Engineer: The target is a bacterial HPr family phosphocarrier protein, with this sequence: MKTYMLDLNSIDRVKGFVSAIEKFDGYFDIATGRYVVDAKSIMGIFSMDLNRKIEFRILETNAQISEVEAAIAPYLA

The starting binder is this antibody Fv: VH: QVQLQESGPGLVKPSETLSVTCTVSGGSISDRYTNWGWIRQPPGKGLEWIGSIYVARSTTYNPSLKSRVTISVDTSKNQFSLKLSSVTAADTAVYYCAREPWLPVGEFLYELLYIVDHWGQGTLVTVSS VL: DIQMTQSPSTLSASVGDSVTITCRASQSIDDDLAWYQQKPGKAPKLLIYKADTLQSGVPSRFSGSGSGTEFTLTISSLQPDDFATYYCQQDYTPNYTFGQGTKLEIK

Backbone model:
């Protein structure tokens, strides 16, 4: 499982991030502490405390990891 | 309703590998917000967690068993399996498979918990020559 | 490892009594404590999680309380079906552990 730290401190960044990863098949999560949400769920992400440390997780995908990494690069912390 | 059923040989010789398979019905082992675990209970004794696996195949093991234990998943059969190598009489126990669901919080979030809401029936594995 | 210690080891009671079982953790585990009931020859059954939340389908005569290091399971108005072994379990860490058990016997 690969993990990355994100900065999602604005509505535009959340929208851009979700748009960027929606194209990939697989399981992707956003986590803060013990709380977890589907990374493709824009409503789920807005339900989180986005002022906390935001972790993006690649759980399982058939996509090239380098392509996922490139897509999320603008949103890295 | 989710049901779990253990299967495997009831007798294993010392130094060999113990193997138990859990078949899940009424739900998917690939459920994104659920871990799957193994717990054992020596006859007349308490409960000991062996290890758990998450759908992304990340695995957590009891540190005292870590060098001897492997948990694996076969999604096509909706099964997960335990292997415990180099067994001794101390490994004689009832082996339970376990469902460890995360807790929904509101409409969109899950809280990661490590509680067991469904247990298999248990299978006794005896280590004897 | 977080050690969970139950007391008493054995408890005798009559139908209609109220009993309390205690569980102590070797460190603070917040409210991350569950209780299970196990009858002979059967798998454990989840009763309570998050220290005080009843699992669906569990009678309200079961209740839990506590936080930090000290927790209790209370069974009010004991029924014949309640004579079993009870285990507490911390879920504060992924490496979860159980208490040694408390056997509740009919007097």
């Amino acid at each position: 499982m690969k993990t990355y730290m994100l900065d999602l401190n604005s509505i535009d960044r959340v929208k851009g991030f979700v748009s960027a990863i929606e194209k990939f098949d697989g399981y992707f999560d956003i986590a803060t502490g013990r709380y977890v949400v589907d990374a493709k769920s824009i409503m789920g992400i807005f339900s989180m405390d986005l002022n906390r440390k935001i972790e993006f997780r690649i759980l399982e995908t058939n996509a090239q990891i380098s392509e996922v990494e490139a897509a999320i690069a603008p949103y890295l912390a | 309703q989710v049901q779990l059923q253990e299967s495997g040989p009831g007798l294993v010789k010392p130094s060999e590998t113990l193997s138990v398979t859990c078949t899940v019905s009424g739900g998917s082992i690939s459920d994104r917000y659920t871990n799957w675990g193994w717990i054992r209970q020596p006859p007349g004794k308490g409960l000991e967690w062996i290890g758990s696996i998450y759908v992304a195949r990340s695995t957590t093991y009891n540190p005292s068993l870590k060098s001897r234990v492997t948990i694996s998943v076969d999604t096509s059969k909706n099964q997960f399996s335990l292997k415990l190598s180099s067994v001794t009489a101390a490994d004689t126990a009832v082996y339970y498979c376990a469902r460890e669901p995360w807790l929904p919080v509101g409409e969109f979030l899950y809280e990661l918990l490590y509680i067991v809401d469904h247990w298999g029936q248990g299978t006794l594995v005896t280590v004897s020559s | 490892d977080i050690q969970m210690t139950q007391s008493p080891s054995t408890l005798s009671a009559s139908v209609g009594d109220s009993v309390t079982i205690t569980c102590r953790a070797s460190q603070s585990i917040d409210d991350d404590l569950a209780w299970y009931q196990q009858k002979p020859g059967k798998a454990p059954k989840l009763l309570i999680y998050k220290a005080d939340t009843l699992q669906s389908g569990v009678p309200s005569r079961f209740s839990g309380s506590g936080s930090g290091t000290e927790f209790t399971l209370t069974i009010s108005s004991l029924q014949p079906d309640d004579f079993a072994t009870y285990y507490c379990q911390q879920d504060y860490t992924p490496n979860y552990t159980f208490g040694q058990g408390t056997k509740l016997e009919i007097k």

Where do they meet?

Analyst: Mainly along the target strand carrying Tyr35 to Asp38. I prefix heavy-chain residues with H: and light-chain residues with L:, leave target residues bare, and number each chain sequentially. CDR-H3 pairs its backbone with Arg34 and Val36, and reaches helical Met43, Gly44 and Ser47. CDR-H1 meets Tyr27, Asp29 and Asp38, CDR-H2 rests on Leu59, and CDR-L1 contacts Arg34. All structures and binding effects here are computed predictions, not measurements.

Engineer: Each trial modifies the parent, our best design so far. Take H:Ser58 to Ile in CDR-H2 with H:Leu109 to Glu in CDR-H3. Is that a stronger binder or a weaker one?

Analyst: A weaker one, by prediction. H:Ile58 finds Met1, and H:Glu111 gains a salt bridge to Arg34. But H:Leu109 lies against Val37, Ser47 and Met48, whereas glutamate reaches only Tyr35 and Val37. A carboxylate may suit this largely nonpolar patch poorly.

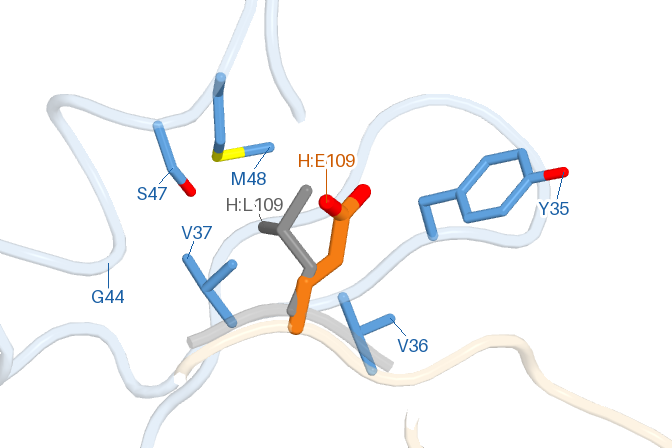
H:Leu109 to Glu near Val37, Ser47 and Met48, with the old side chain gray, the new one orange and target residues blue. Throughout, dashed lines are the polar contacts of just the one model drawn; some don't hold up in repeat predictions, and the text doesn't count them.

Engineer: Is H:Tyr54 to Phe in CDR-H2, with H:Tyr114 to Lys in CDR-H3, tolerated without loss of affinity?

Analyst: No, predicted affinity falls. Phenylalanine still covers Leu59, but lysine loses the tyrosine's faint contact with Arg34. Bringing a positive charge near that arginine could be the cost.

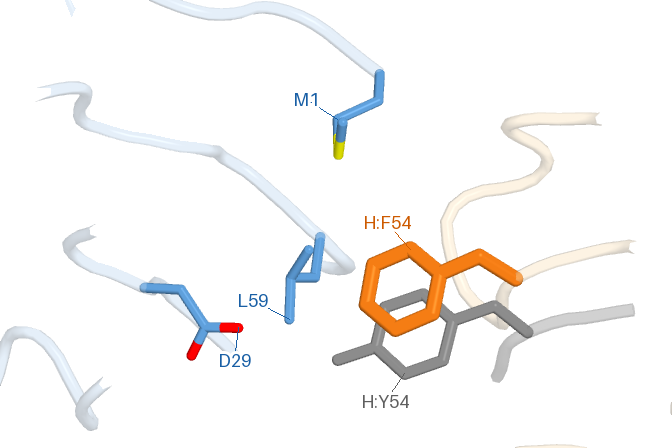
H:Tyr54 to Phe, with Met1, Asp29 and Leu59.

Engineer: Would H:Leu109 to Arg with H:Tyr110 to Trp, both in CDR-H3, be a gain or a loss?

Analyst: Neither, as modelled, so the parent stays. Arginine gives up Met48 but lies along Tyr35 and Val37 and hydrogen-bonds to the Ser47 backbone, perhaps a fair exchange. Tryptophan preserves the backbone pairing with Val36.

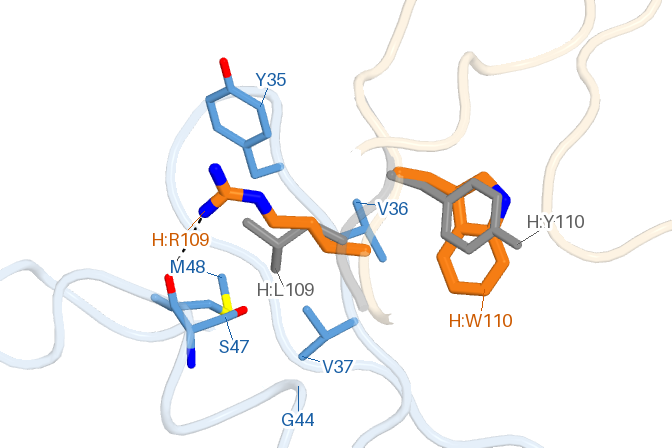
H:Leu109 to Arg and H:Tyr110 to Trp beside Tyr35, Val36, Val37 and Ser47.

Engineer: Does H:Ser30 to Thr in CDR-H1, with L:Asp91 to Asn in CDR-L3, bind more strongly or more weakly?

Analyst: It is predicted to bind about equally. Threonine only grazes Tyr27, as serine does. L:Asn91 turns a marginal contact with Arg34 into a hydrogen bond from its own backbone. H:Arg57 also gains a salt bridge to Glu60, and H:Glu111 meets Arg34, yet these extra contacts bring no advantage.

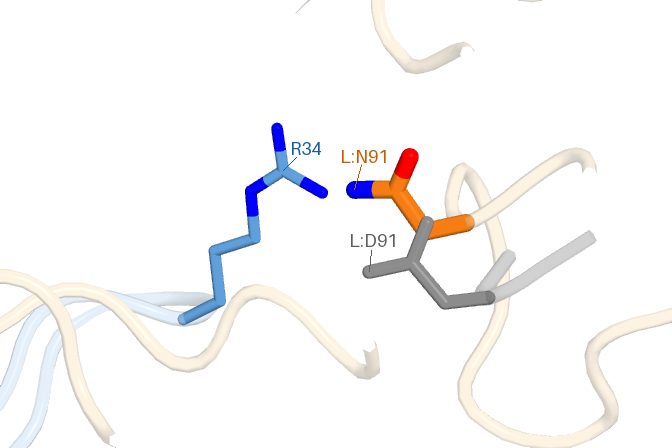
L:Asp91 to Asn beside Arg34.

Engineer: Does affinity hold with H:Tyr110 to Pro and H:Glu111 to Met in CDR-H3?

Analyst: No, the predicted loss is large, with no reliable bound arrangement. In the parent, H:Tyr110 pairs with the Val36 backbone and H:Glu111 leans on Tyr35. Proline lacks an amide hydrogen and restricts the backbone, so it plausibly disrupts that pairing.

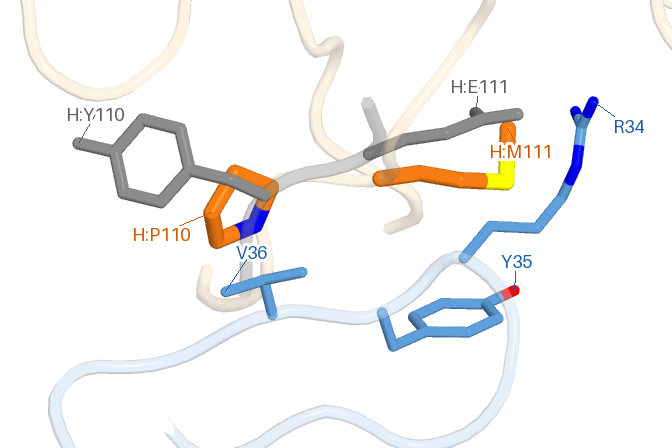
H:Tyr110 to Pro and H:Glu111 to Met, with Arg34, Tyr35 and Val36.

Engineer: Is H:Leu109 to Ser with H:Tyr110 to Ala a gain or a loss?

Analyst: A large predicted loss, and the new contacts are too uncertain to describe. Serine is too short to replace leucine against Val37 and Met48. Alanine could still pair with Val36, but removing adjacent large side chains may leave the loop poorly supported.

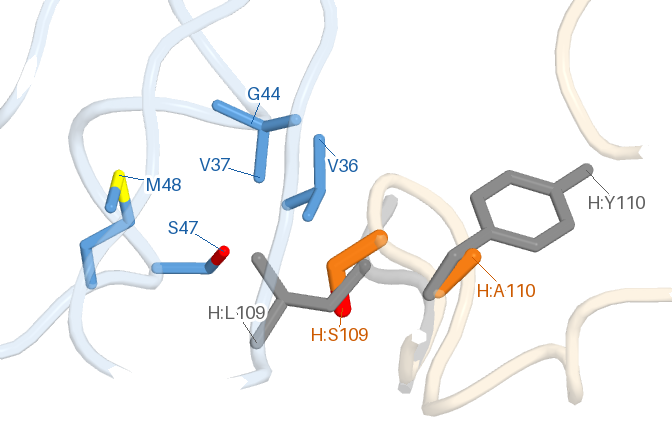
H:Leu109 to Ser and H:Tyr110 to Ala near Val36, Val37 and Met48.

Engineer: Stronger or weaker with H:Arg32 to Lys in CDR-H1 and H:Leu109 to Tyr?

Analyst: Much weaker in the prediction, without a dependable placement. H:Arg32 normally forms salt bridges with Asp29 and Asp38, hydrogen-bonds to the Phe28 backbone and lies against Tyr27. Lysine keeps the charge but lacks the flat, branched guanidinium group, while tyrosine may crowd the leucine's site. Either could contribute.

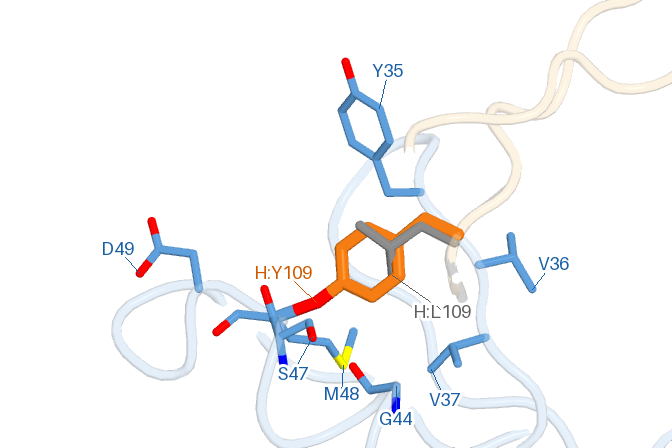
H:Leu109 to Tyr among Val37, Ser47, Met48 and Asp49.

Engineer: Is H:Tyr54 to Phe tolerated alongside H:Glu111 to Gln?

Analyst: Yes, with predicted affinity about unchanged, and we keep the parent. Phenylalanine's contact with Leu59 fades, while glutamine rests on Tyr35 as glutamate does, so that charge seems dispensable. This also points to H:Lys114 as the likelier problem in the earlier H:Phe54 trial.

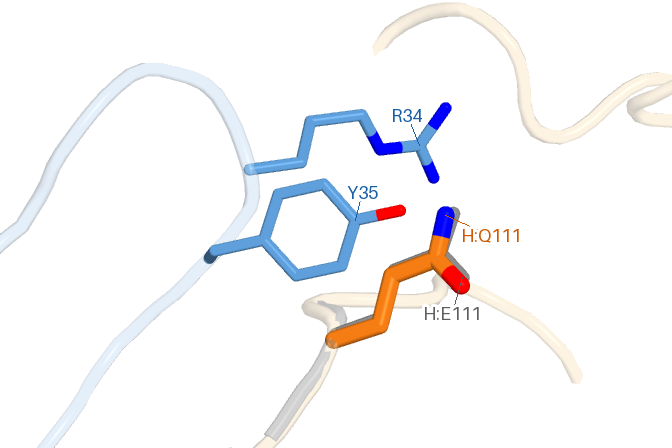
H:Glu111 to Gln beside Arg34 and Tyr35.

Engineer: Would binding gain or lose from H:Ser30 to Leu with H:Phe108 to Ile in CDR-H3?

Analyst: It is expected to lose. H:Leu30 merely trades a faint contact with Tyr27 for one with Glu60. Isoleucine still meets Met43 and Gly44, but H:Leu109 leaves Ser47. A flat ring may fit better over glycine, where the helix backbone is exposed.

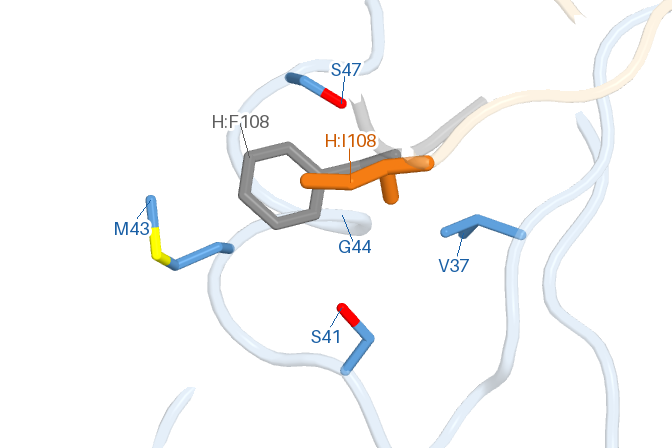
H:Phe108 to Ile near Met43, Gly44 and Ser47.

Engineer: Do H:Arg32 to Glu and H:Tyr110 to Lys make a stronger binder or a weaker one?

Analyst: A weaker one, as computed. Lysine maintains the Val36 backbone pairing, but glutamate keeps only Tyr27, losing the salt bridges and the Phe28 hydrogen bond. Negative charge near Asp29 and Asp38 is probably unfavorable.

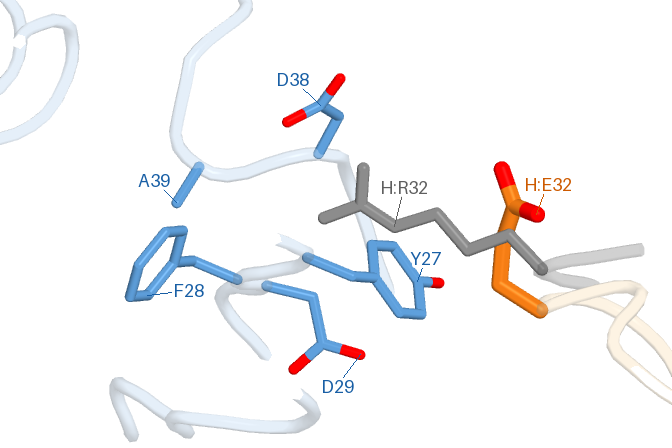
H:Arg32 to Glu, with Tyr27, Phe28, Asp29 and Asp38.

Engineer: Is H:Arg32 to Trp with H:Glu111 to Val tolerated?

Analyst: No, modelled affinity drops. Valine keeps the Tyr35 contact, and tryptophan spreads across Tyr27, Phe28, Asp38 and Leu59. That broader packing apparently cannot repay the lost salt bridges and hydrogen bond, though valine may share the cost.

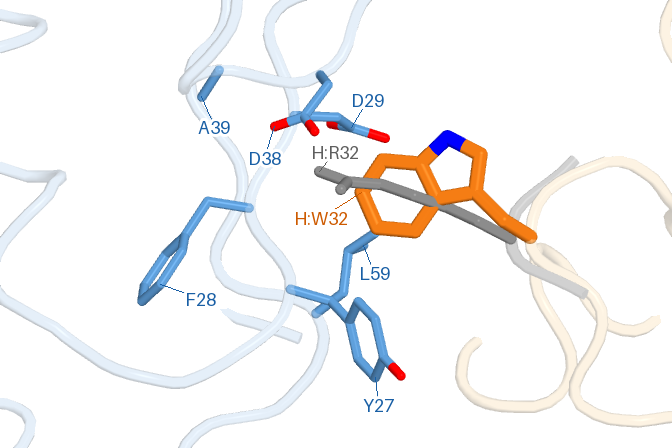
H:Arg32 to Trp among Tyr27, Phe28, Asp38 and Leu59.

Engineer: Gain or loss for H:Arg32 to Ala with H:Phe108 to His?

Analyst: A large predicted loss, with no trustworthy binding geometry. Alanine cannot pair with the aspartates, and histidine offers a smaller, more polar ring to Met43 and Gly44. Separate parts of the interface probably suffer together.

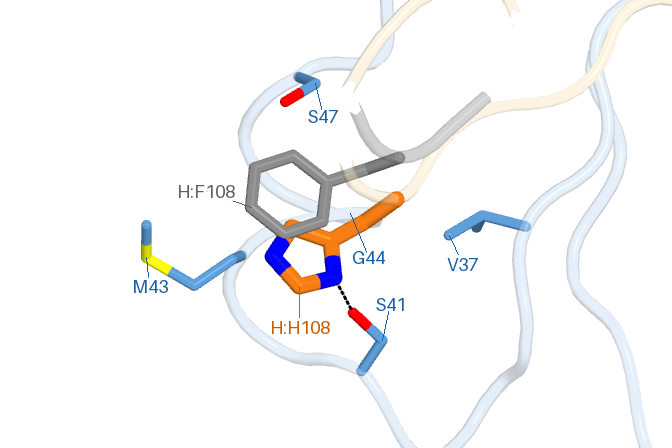
H:Phe108 to His near Ser41, Met43 and Gly44.

Engineer: Is binding stronger or weaker with H:Leu109 to Ser and H:Leu112 to Pro in CDR-H3?

Analyst: Weaker, by prediction. Serine only brushes Val36 and Val37, leaving Ser47 and Met48. Proline meets Val36 but loses the hydrogen bonds that the H:Leu112 backbone makes to Arg34. H:Glu111 gains a salt bridge to Arg34, seemingly too little compensation.

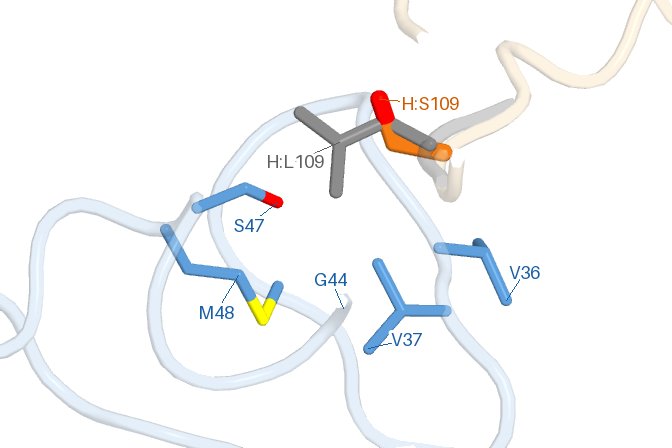
H:Leu109 to Ser, with Val36, Val37, Ser47 and Met48.

Engineer: Does affinity hold with H:Arg32 to Lys and H:Leu112 to Trp?

Analyst: No, it is predicted to fall. Tryptophan preserves the hydrogen bonds to Arg34 and adds contact with the target's Arg57. Lysine retains only the Asp38 salt bridge, suggesting that positive charge alone cannot replace arginine's network.

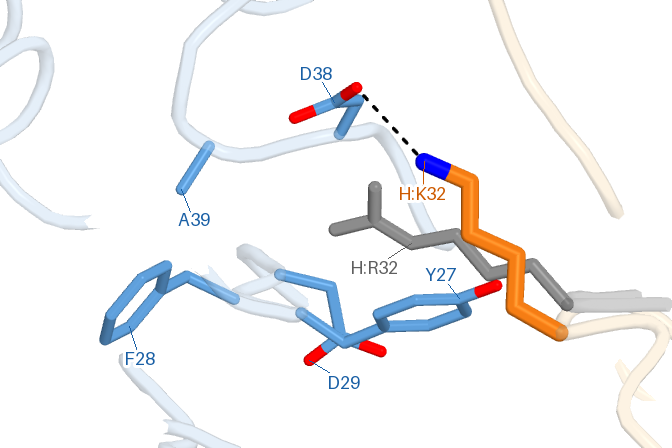
H:Arg32 to Lys, with Tyr27, Phe28, Asp29 and Asp38.

Engineer: Would H:Arg32 to Ser with H:Tyr114 to Leu be a gain or a loss?

Analyst: A large loss in the model, which finds no convincing complex. Serine has neither the reach nor the charge to span Asp29 and Asp38. That seems more consequential than replacing the ring that grazes Arg34, but the effects are not separated.

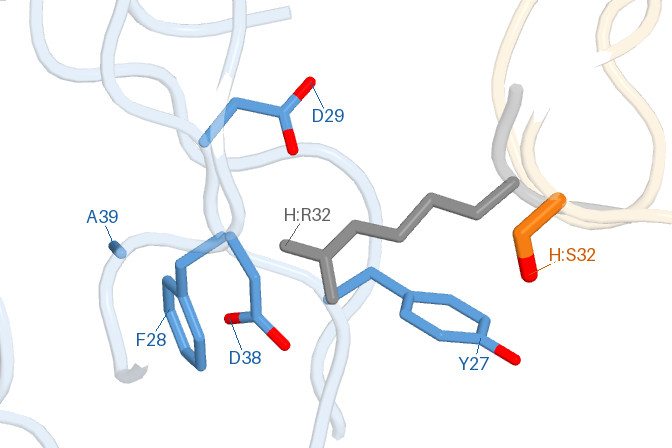
H:Arg32 to Ser near Tyr27, Asp29 and Asp38.

Engineer: Stronger or weaker with H:Gly106 to Asn in CDR-H3 and L:Asp32 to Tyr in CDR-L1?

Analyst: Much stronger, as predicted, and this becomes the parent. L:Tyr32 exchanges a salt bridge with Arg34 for packing against it. H:Tyr114 now presses on Arg34 too, and the L:Tyr92 backbone hydrogen-bonds to it. Aromatic rings suit a guanidinium group, so this enclosure may outperform the original ion pair. H:Asn106 brushes Ser47, where glycine has no steady contact, and H:Leu109 trades Ser47 for Tyr35. Asparagine might also steady the loop, so the credit stays with the pair.

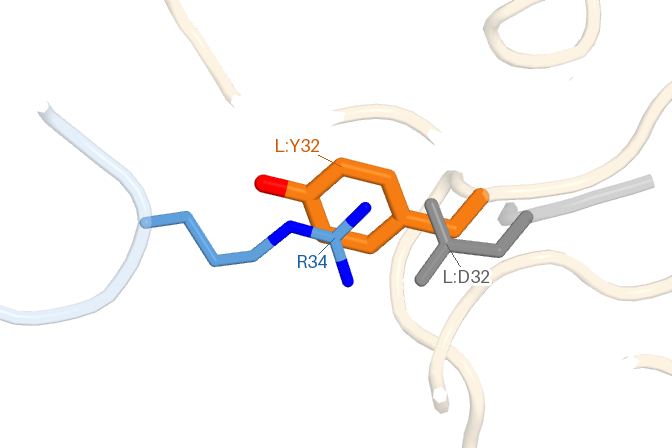
L:Asp32 to Tyr beside Arg34.

Engineer: On that parent, is H:Leu112 to Trp with L:Tyr32 to Gln tolerated?

Analyst: No, predicted affinity declines. Glutamine still lies against Arg34 and hydrogen-bonds to it, and H:Tyr54 regains Leu59. However, H:Trp112 packs against Val36 instead of Arg34, keeping only the backbone-to-backbone bond with the arginine, and L:Asp91 loses the salt bridge it makes to Arg34 in this parent. The enclosure appears to loosen.

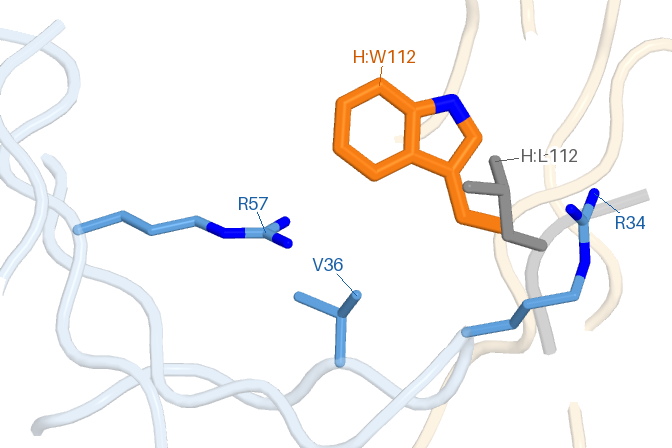
H:Leu112 to Trp, with the target's Arg34, Val36 and Arg57.

Engineer: Would H:Tyr110 to Trp with H:Leu112 to Ala be a gain or a loss?

Analyst: A predicted gain, and both substitutions carry forward. H:Trp110 keeps the Val36 pairing, and H:Ala112 keeps leucine's hydrogen bonds and packing with Arg34, so a large side chain seems unnecessary there. Elsewhere, H:Tyr54 regains Leu59 and H:Arg57 hydrogen-bonds to the Leu59 backbone. The substituted residues' own contacts do not explain the improvement.

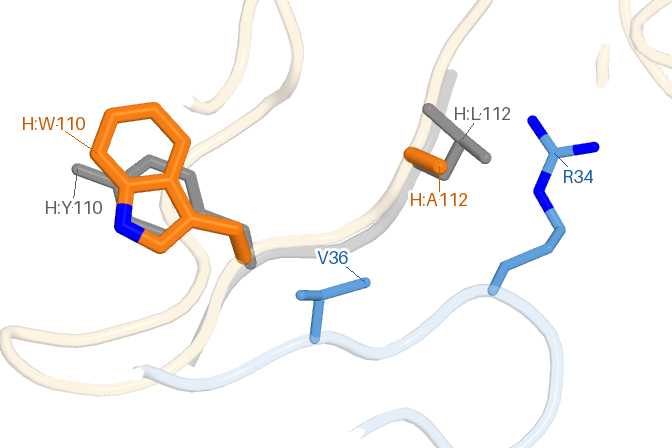
H:Tyr110 to Trp and H:Leu112 to Ala beside Arg34 and Val36.

Engineer: Which design is best overall?

Analyst: That one, carrying H:Gly106 to Asn, H:Tyr110 to Trp, H:Leu112 to Ala and L:Asp32 to Tyr. It is predicted to bind far better than the start, with a confidently modelled interface. Its sequence is: VH: QVQLQESGPGLVKPSETLSVTCTVSGGSISDRYTNWGWIRQPPGKGLEWIGSIYVARSTTYNPSLKSRVTISVDTSKNQFSLKLSSVTAADTAVYYCAREPWLPVNEFLWEALYIVDHWGQGTLVTVSS VL: DIQMTQSPSTLSASVGDSVTITCRASQSIDDYLAWYQQKPGKAPKLLIYKADTLQSGVPSRFSGSGSGTEFTLTISSLQPDDFATYYCQQDYTPNYTFGQGTKLEIK

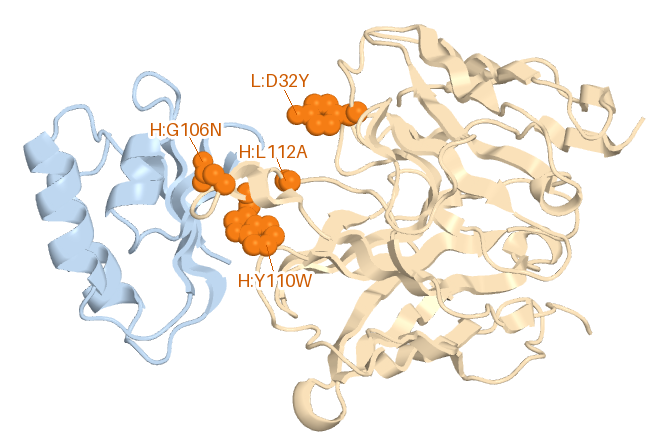
The whole final complex, target pale blue and binder pale orange, with side chains that differ from the start as orange spheres.

Engineer: What does this target want from a binder?

Analyst: The predictions favor arginine at H:32, linking Asp29, Asp38 and the Phe28 backbone. They favor CDR-H3 backbone pairing with Val36 and Arg34, with a large aromatic at H:110 and room for just alanine at H:112. The Met43 and Gly44 patch seems to suit phenylalanine at H:108, and Val37 suits leucine, or possibly arginine, at H:109. Around Arg34, they favor tyrosines at L:32 and H:114, supported by L:Asp91 and the L:Tyr92 backbone, in a design that also has H:Asn106.

They argue against replacing H:Arg32, putting proline at H:110 or H:112, serine or glutamate at H:109, tryptophan at H:112, or lysine at H:114. Since every trial pairs substitutions, these individual preferences remain inferences.